Design review of a minibinder against a TfoX/Sxy family protein from Hyphomicrobiales

Target sequence: MDAEGLKELFEPFGPVSVKRMFSGHGIYADGWCFALSLRGEIYLRTDAESAAALAAAGSSPFVYERGEKSITTNLWRLIASAYDDPDELKRWSNLALAAARRIGEAKAHKAMARKAKATAPRKKTARKKI

Starting binder sequence: SEKEVKKRNKKLVKFLTKLLKKYVKAGGKKNKKVYKEALKTVDHINTLGLIAYVDATDKKTKKHYMKLARVLDKIVAILNQ

Co-folded model of the target and the binder:
């Protein structure tokens, strides 16, 4: 599926940017890559909870081989019915965006802490939980 | 680290260059076994690079994976000739 087709598919979820890279496309919302298109399949970014939900719905993760070991990724196949069900597509896409945002924000926070200046936190409650 | 990624990607480019030379030396597309193995290897690295690009948070690391992607695109074009 090309970039135009991907934008049309995700229209019920909302506006997406599509960036061609490698053998596929990265699919972005709010600056986060929440999905990718590879070899005619769409894979969603997941955390533990959304991966469990996708597994229960009959999805499977992208797995690749590294030497003698299999590596299971946090990229799970979009449910086939979602291609024809805008509400279902929207639900899975929102979960994927939430997962991508959480992972990206955790990584950015960690990087900022390493560069660190121990300046006052932005919110009072956040300083106790850092 | 981005420096480790840069070093690994340089090794991958060297590996891919050797793979391409082997492919050409073996007769290219006419050697079905070598062609299929080259396609599978390039595809595997391409998929890993996409995953790594998606997971990277810093611009320098993303840039290193984009450079690898450009090399892979050129190799795919040659394999499809």

All structures and effects on binding described here come from computation, and none has been measured in the laboratory.

1. The substitution T57K in the starting binder is predicted to weaken binding. Thr57 sits in a binder loop against the target's Lys107, and with lysine there the complex can no longer be modelled reliably. Repulsion between two neighbouring positive charges is a plausible cause. The starting sequence remains the working design, the best so far and the basis for the next substitution.

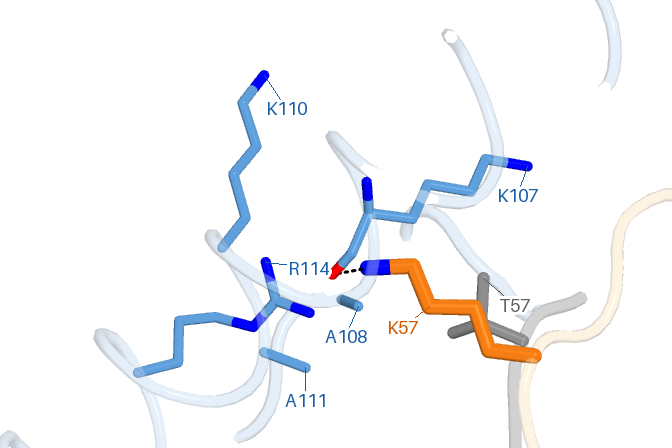
T57K near the target's Lys107, Lys110 and Arg114, with the old side chain in gray, the new one in orange and target residues in blue. Only one of the repeated predictions is pictured each time, with dashes for its possible hydrogen bonds; only those that persist from model to model count as bonds in the text.

2. With L72F, predicted affinity is lower. Leu72, on the binder's third helix, rests against the target's Phe22, whereas the phenylalanine design has no dependable placement on the target. The position stays hydrophobic, so the ring's size or shape may be the difficulty. Leu72 stays.

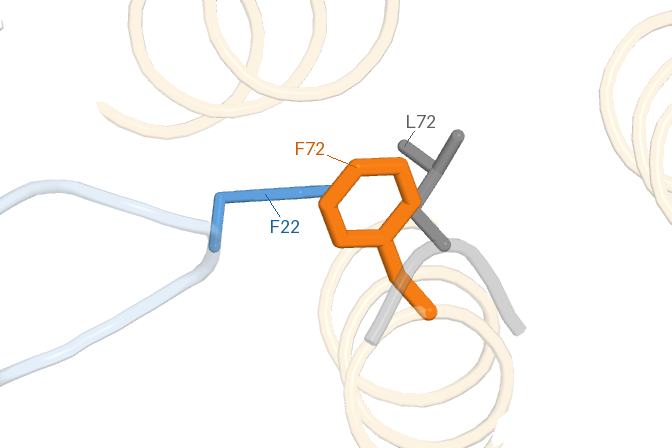
L72F beside the target's Phe22.

3. D43E leaves predicted affinity about the same. Asp43, on the binder's second helix, forms a salt bridge with the target's Arg39, which the longer glutamate only grazes. A negative charge nearby may matter more than the exact geometry of the pair. The working design keeps aspartate.

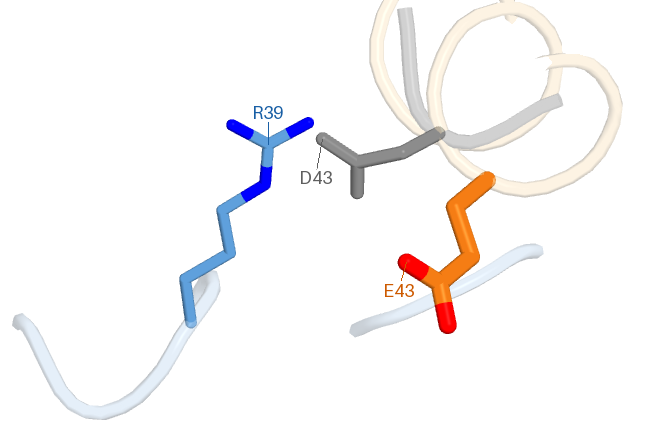
D43E beside the target's Arg39.

4. M66R is predicted to strengthen binding. On the binder's third helix, Met66 makes only marginal contact with the target's Met21, while arginine lies properly against it. The hydrocarbon part of arginine can cover a nonpolar neighbour while its charged tip stays in water, which may explain the gain. M66R enters the working design.

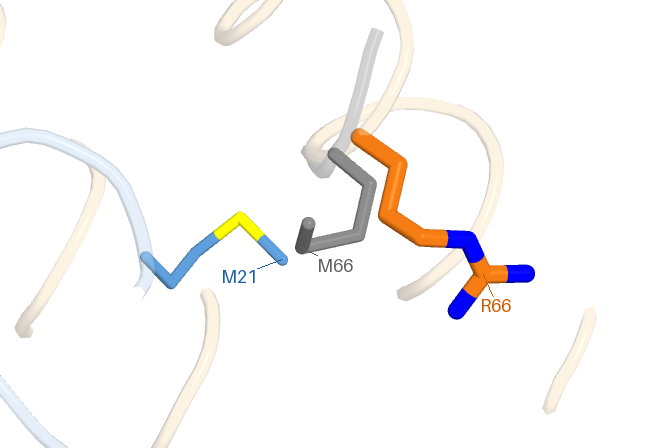
M66R next to Met21 of the target.

5. Predicted affinity is much lower for L48R+G49A+L68N. In the working design, Leu48 on the second helix meets the target's Tyr64, while Gly49 skims the target's Phe22 and Leu68 on the third helix leans on that ring. The new contacts are uncertain. Placing polar side chains against two aromatic rings could be costly, but no single substitution can be blamed, and none is kept.

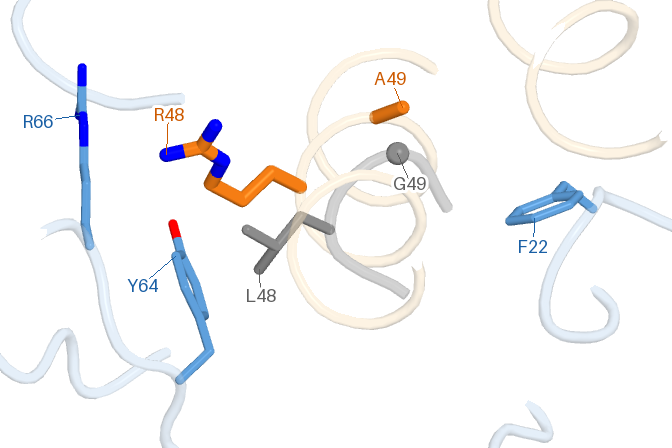
L48R and G49A with the target's Phe22, Tyr64 and Arg66.

6. R8E lowers predicted affinity and is set aside. Neither arginine nor glutamate at this site on the binder's first helix has a lasting contact with the target. Elsewhere, the binder's Arg66 loses its packing against the target's Met21, but the contacts do not explain how the charge reversal would cause that.

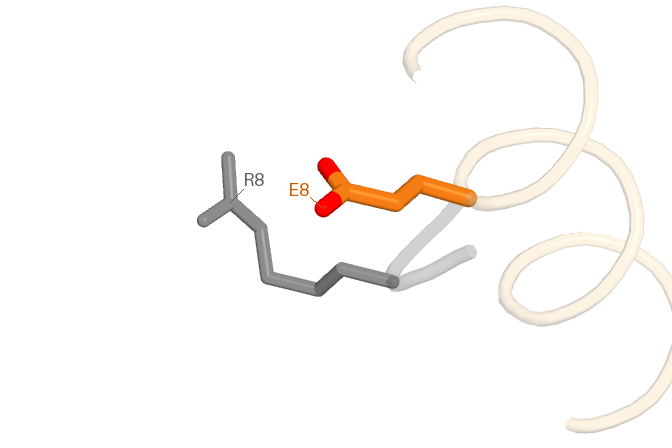
R8E on the binder, with no target residue near enough to be drawn.

7. The combination N46I+I51V+L68R is predicted to weaken binding greatly. Beforehand, the binder's Asn46 touches the target's Phe22 and Ser23, its Ile51 the target's Phe62 and Leu75, and its Leu68 the target's Phe22. Afterwards, no reliable bound arrangement emerges. A branched nonpolar residue at 46, a shorter one at 51 and a charge at 68 could each contribute. All three are dropped.

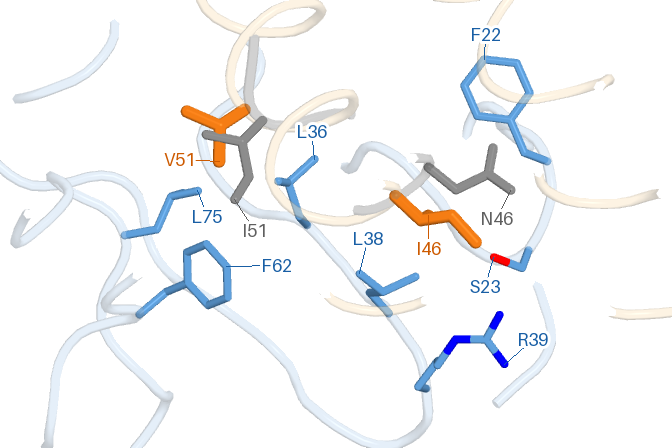
I51V and N46I among the target's Phe22, Ser23, Leu38, Phe62 and Leu75.

8. For Y65V, the prediction is weaker binding. Tyr65 is one of the binder's third-helix residues gathered around the target's Phe22. Valine probably cannot cover the ring as well, and it is less suited to helices than many residues, though this design's position on the target is too uncertain to confirm a cause. Tyr65 is retained.

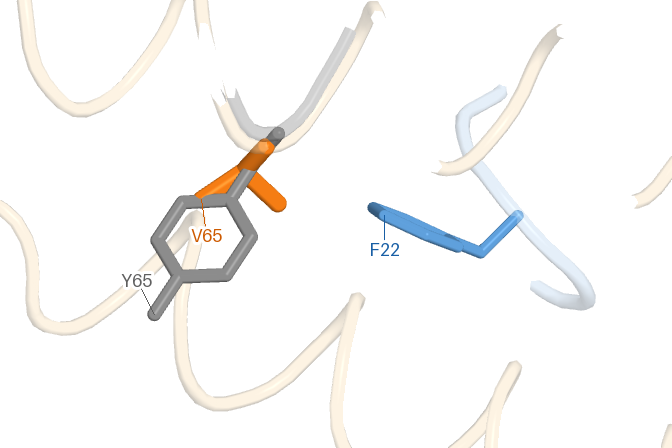
Y65V laid onto the working design's pose, beside the target's Phe22.

9. G49S+Y65H+A69W has lower predicted affinity than the working design and is not adopted. The binder's Tyr65 and Ala69 both contact the target's Phe22, and its Gly49 lies just within reach of that ring. Enlarging the two small residues may crowd the site, and histidine may cover it less well than tyrosine. There is no trustworthy model of this complex to separate those possibilities.

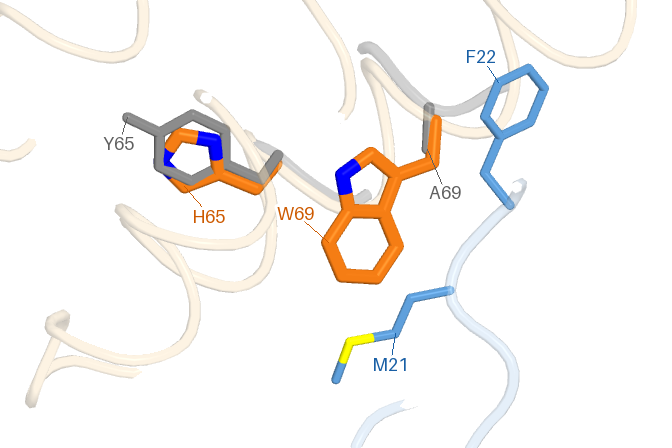
A69W and Y65H with the target's Met21 and Phe22.

10. V54E is predicted to strengthen binding greatly. Val54, on the binder's second helix, touches the target's Cys33 and makes a backbone hydrogen bond to the target's Arg45. Glutamate gives up that bond but keeps Cys33, reaches the target's Leu36 and hydrogen bonds to its Tyr28. A nonpolar stem with a polar tip seems well suited to this strand surface. Elsewhere, the binder's Asn46 gains a hydrogen bond to the target's Ser23, and its Ile51 meets the target's Leu38. The target's Met21 gains contact with the binder's Ala69 and loses it with Leu50. V54E is carried forward.

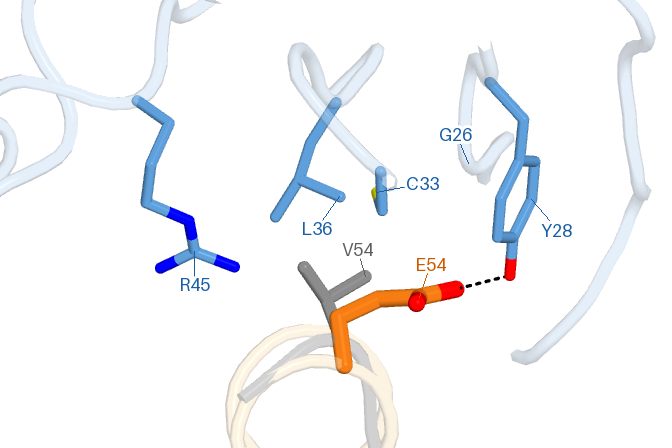
V54E among the target's Gly26, Tyr28, Cys33, Leu36 and Arg45.

11. With T47A, predicted affinity falls sharply. Thr47, on the binder's second helix, fits against the target's Leu38, Arg39 and Phe62 and hydrogen bonds to Arg39; alanine keeps only Phe62. The binder shifts and picks up other contacts, but its Asn46 loses the bond to the target's Ser23, and its Leu50 parts from the target's Gly24 and Leu38. Threonine appears valuable for supplying both a hydroxyl and a packing surface, and it stays.

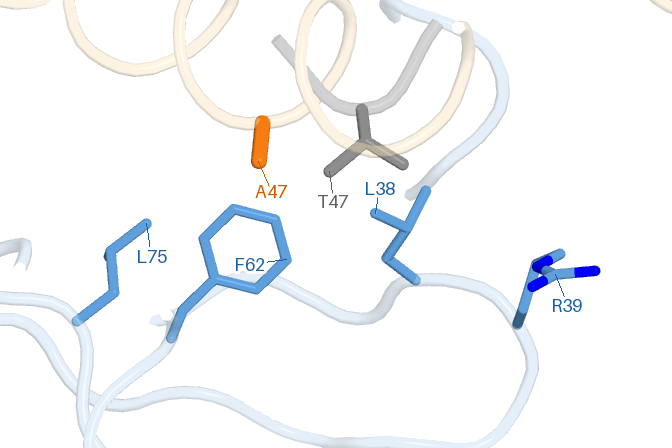
T47A with the target's Leu38, Arg39, Phe62 and Leu75.

12. D43I gives a much lower predicted affinity. Isoleucine still touches the target's Arg39 but cannot form aspartate's salt bridge. Also lost are the hydrogen bond from the binder's Asn46 to the target's Ser23 and a salt bridge from the binder's Asp73 to the target's Arg20. Since glutamate is tolerated in design 3, negative charge is probably what this position needs. Asp43 remains.

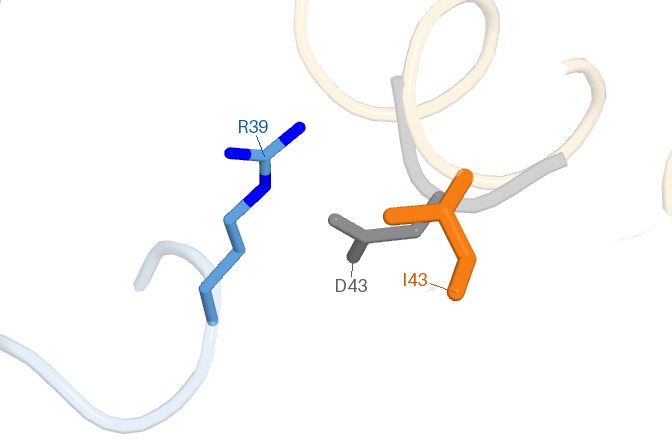
D43I next to Arg39 of the target.

13. N46V is expected to weaken binding markedly. On the binder's second helix, Asn46 nestles against the target's Phe22 and Ser23 and hydrogen bonds to the serine, whereas the valine design cannot be placed with confidence. Like isoleucine in design 7, valine is nonpolar and branches close to the backbone, and either property may suit this spot poorly. The working design is unchanged.

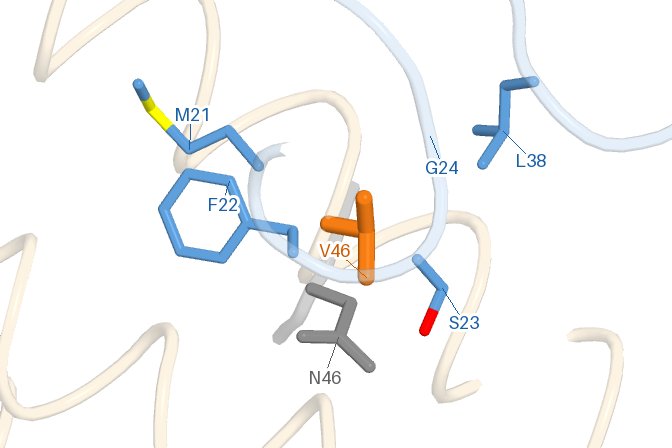
N46V near the target's Met21, Phe22, Ser23, Gly24 and Leu38.

14. L50Y brings a large drop in predicted affinity. Leu50, on the binder's second helix, sits among the target's Phe22, Gly24, Leu36 and Leu38. Tyrosine trades Gly24 and Leu38 for the target's Met21 and Gly26, hydrogen bonding to the Gly26 backbone. The binder shifts, and despite some added packing, its Asn46 and Thr47 lose their hydrogen bonds to the target's Ser23 and Arg39. The larger ring seems to fit only at its neighbours' expense, and Leu50 is kept.

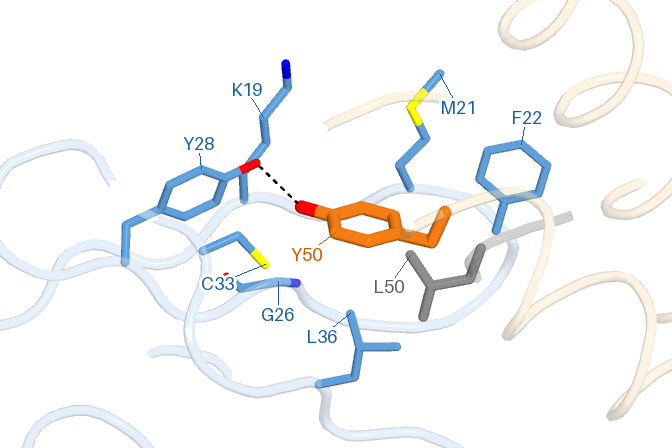
L50Y among the target's Met21, Phe22, Gly26, Tyr28 and Leu36.

15. For H44V+D55E+D73E, predicted affinity is far lower. At binder position 55, glutamate keeps aspartate's salt bridge to the target's Arg45 and backbone hydrogen bond to its Lys107, and adds a salt bridge to that lysine. However, the binder's Val44 loses histidine's faint contact with the target's Arg39 and Glu65, and its Glu73 loses the salt bridge to the target's Arg20. The bond from the binder's Asn46 to the target's Ser23 also goes. The losses may outweigh the added ion pair, and the set is discarded.

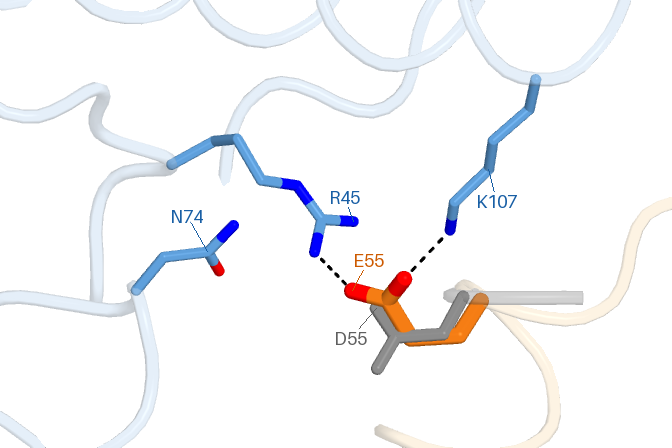
D55E with the target's Arg45, Asn74 and Lys107.

16. Predicted affinity is higher with H44D+N46Q+Y53F, all on the binder's second helix. Asp44 forms a salt bridge with the target's Arg39, which histidine only brushes. Gln46 stays against the target's Phe22 and Ser23 without asparagine's hydrogen bond, and Phe53 stays against the target's Met21 without tyrosine's bond to the target's Lys19. The binder's Leu50 regains Met21 and leaves the target's Leu36, while its Ala69 leaves Met21. The new salt bridge is a plausible source of the gain, though it is not tested alone. All three substitutions join the working design.

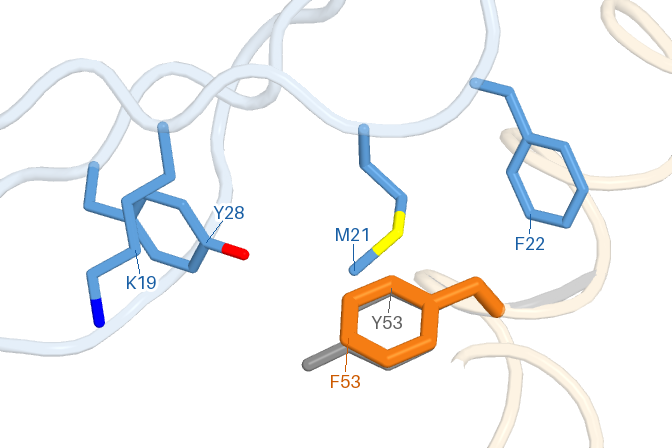
Y53F near the target's Lys19, Met21, Phe22 and Tyr28.

17. K3E+F53Y+V71I makes no appreciable difference to predicted binding. Binder positions 3 and 71, on the first and third helices, have no persistent target contact before or after, and either ring at 53 lies against the target's Met21. This suggests that the ring matters more than the hydroxyl. The set is not carried forward.

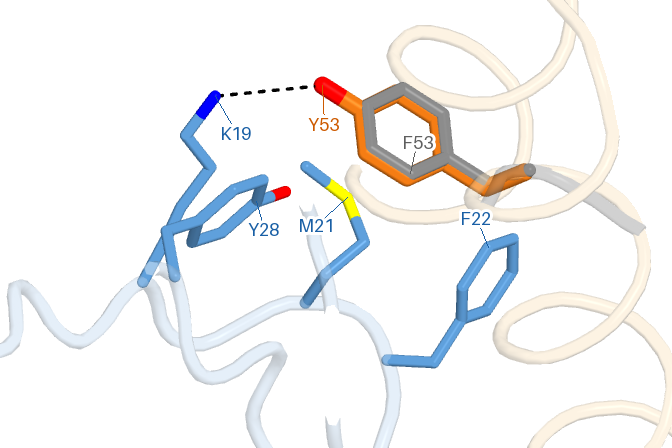
F53Y with Lys19, Met21, Phe22 and Tyr28 of the target.

18. After N31G, predicted affinity is essentially unchanged. This binder loop position makes no consistent target contact with either residue. The binder's Leu72 loses touch with the target's Phe22, at no evident cost. The working design keeps Asn31.

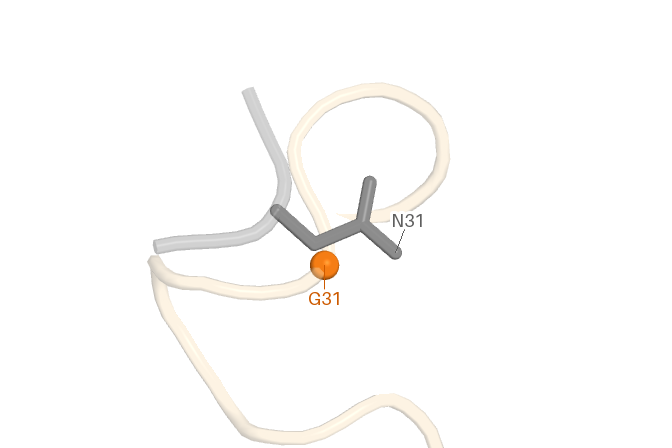
N31G in a binder loop, with no target residue close enough to show.

19. E54Y+D55E+R66I is predicted to weaken binding substantially. The binder's Tyr54 still meets the target's Cys33 and Leu36 and adds packing against its Gly26 and Tyr28, but hydrogen bonds to the Gly26 backbone instead of Tyr28. At binder position 55, the salt bridge moves from the target's Arg45 to its Lys107, and the binder's Ile66 scarcely reaches the target's Met21. Replacing two residues that each help on their own probably contributes, though the effects cannot be separated. None is adopted.

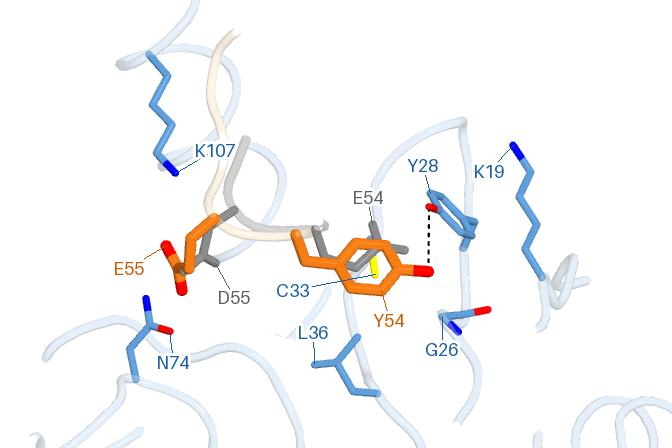
E54Y and D55E with the target's Gly26, Tyr28, Cys33, Leu36 and Lys107.

The best overall is design 16, which carries H44D+N46Q+Y53F+V54E+M66R. Its predicted affinity is much higher than that of the starting binder, and its interface is modelled with confidence.

Final binder sequence: SEKEVKKRNKKLVKFLTKLLKKYVKAGGKKNKKVYKEALKTVDDIQTLGLIAFEDATDKKTKKHYRKLARVLDKIVAILNQ

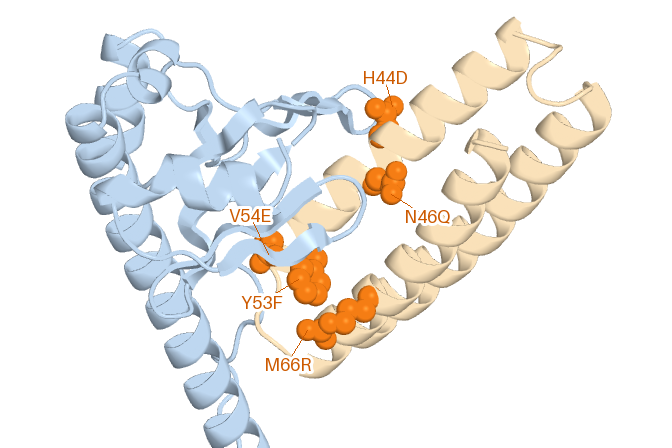
The whole final complex, with the target in pale blue, the binder in pale orange and the side chains that differ from the start as orange spheres.

The predictions favor a binder whose second helix lays nonpolar side chains across the target: Leu48 on the target's Tyr64, Leu50 and Ile51 around its Leu38, and an aromatic ring at 53 on its Met21. From the third helix, Tyr65, Leu68, Ala69 and Leu72 surround the target's Phe22, while Arg66 adds cover for Met21.

Around that core, they favor matched polar groups. Glutamate at binder position 54, reaching the target's Tyr28, gives the largest predicted gain of any single substitution. The target's Arg39 is best served by an acidic residue at 43, threonine at 47 and possibly aspartate at 44, and its Arg45 pairs with the binder's Asp55. Position 46 accepts either asparagine or glutamine, so a hydrogen bond to the target's Ser23 appears dispensable.

The predictions disfavor isoleucine at 43, branched nonpolar residues at 46, smaller side chains at 47 or 65, aromatic rings at 50 or 72, lysine at 57 and, for unclear reasons, glutamate at 8. An added hydrogen bond or salt bridge does not by itself raise predicted affinity, and it has to be weighed against the contacts lost around it.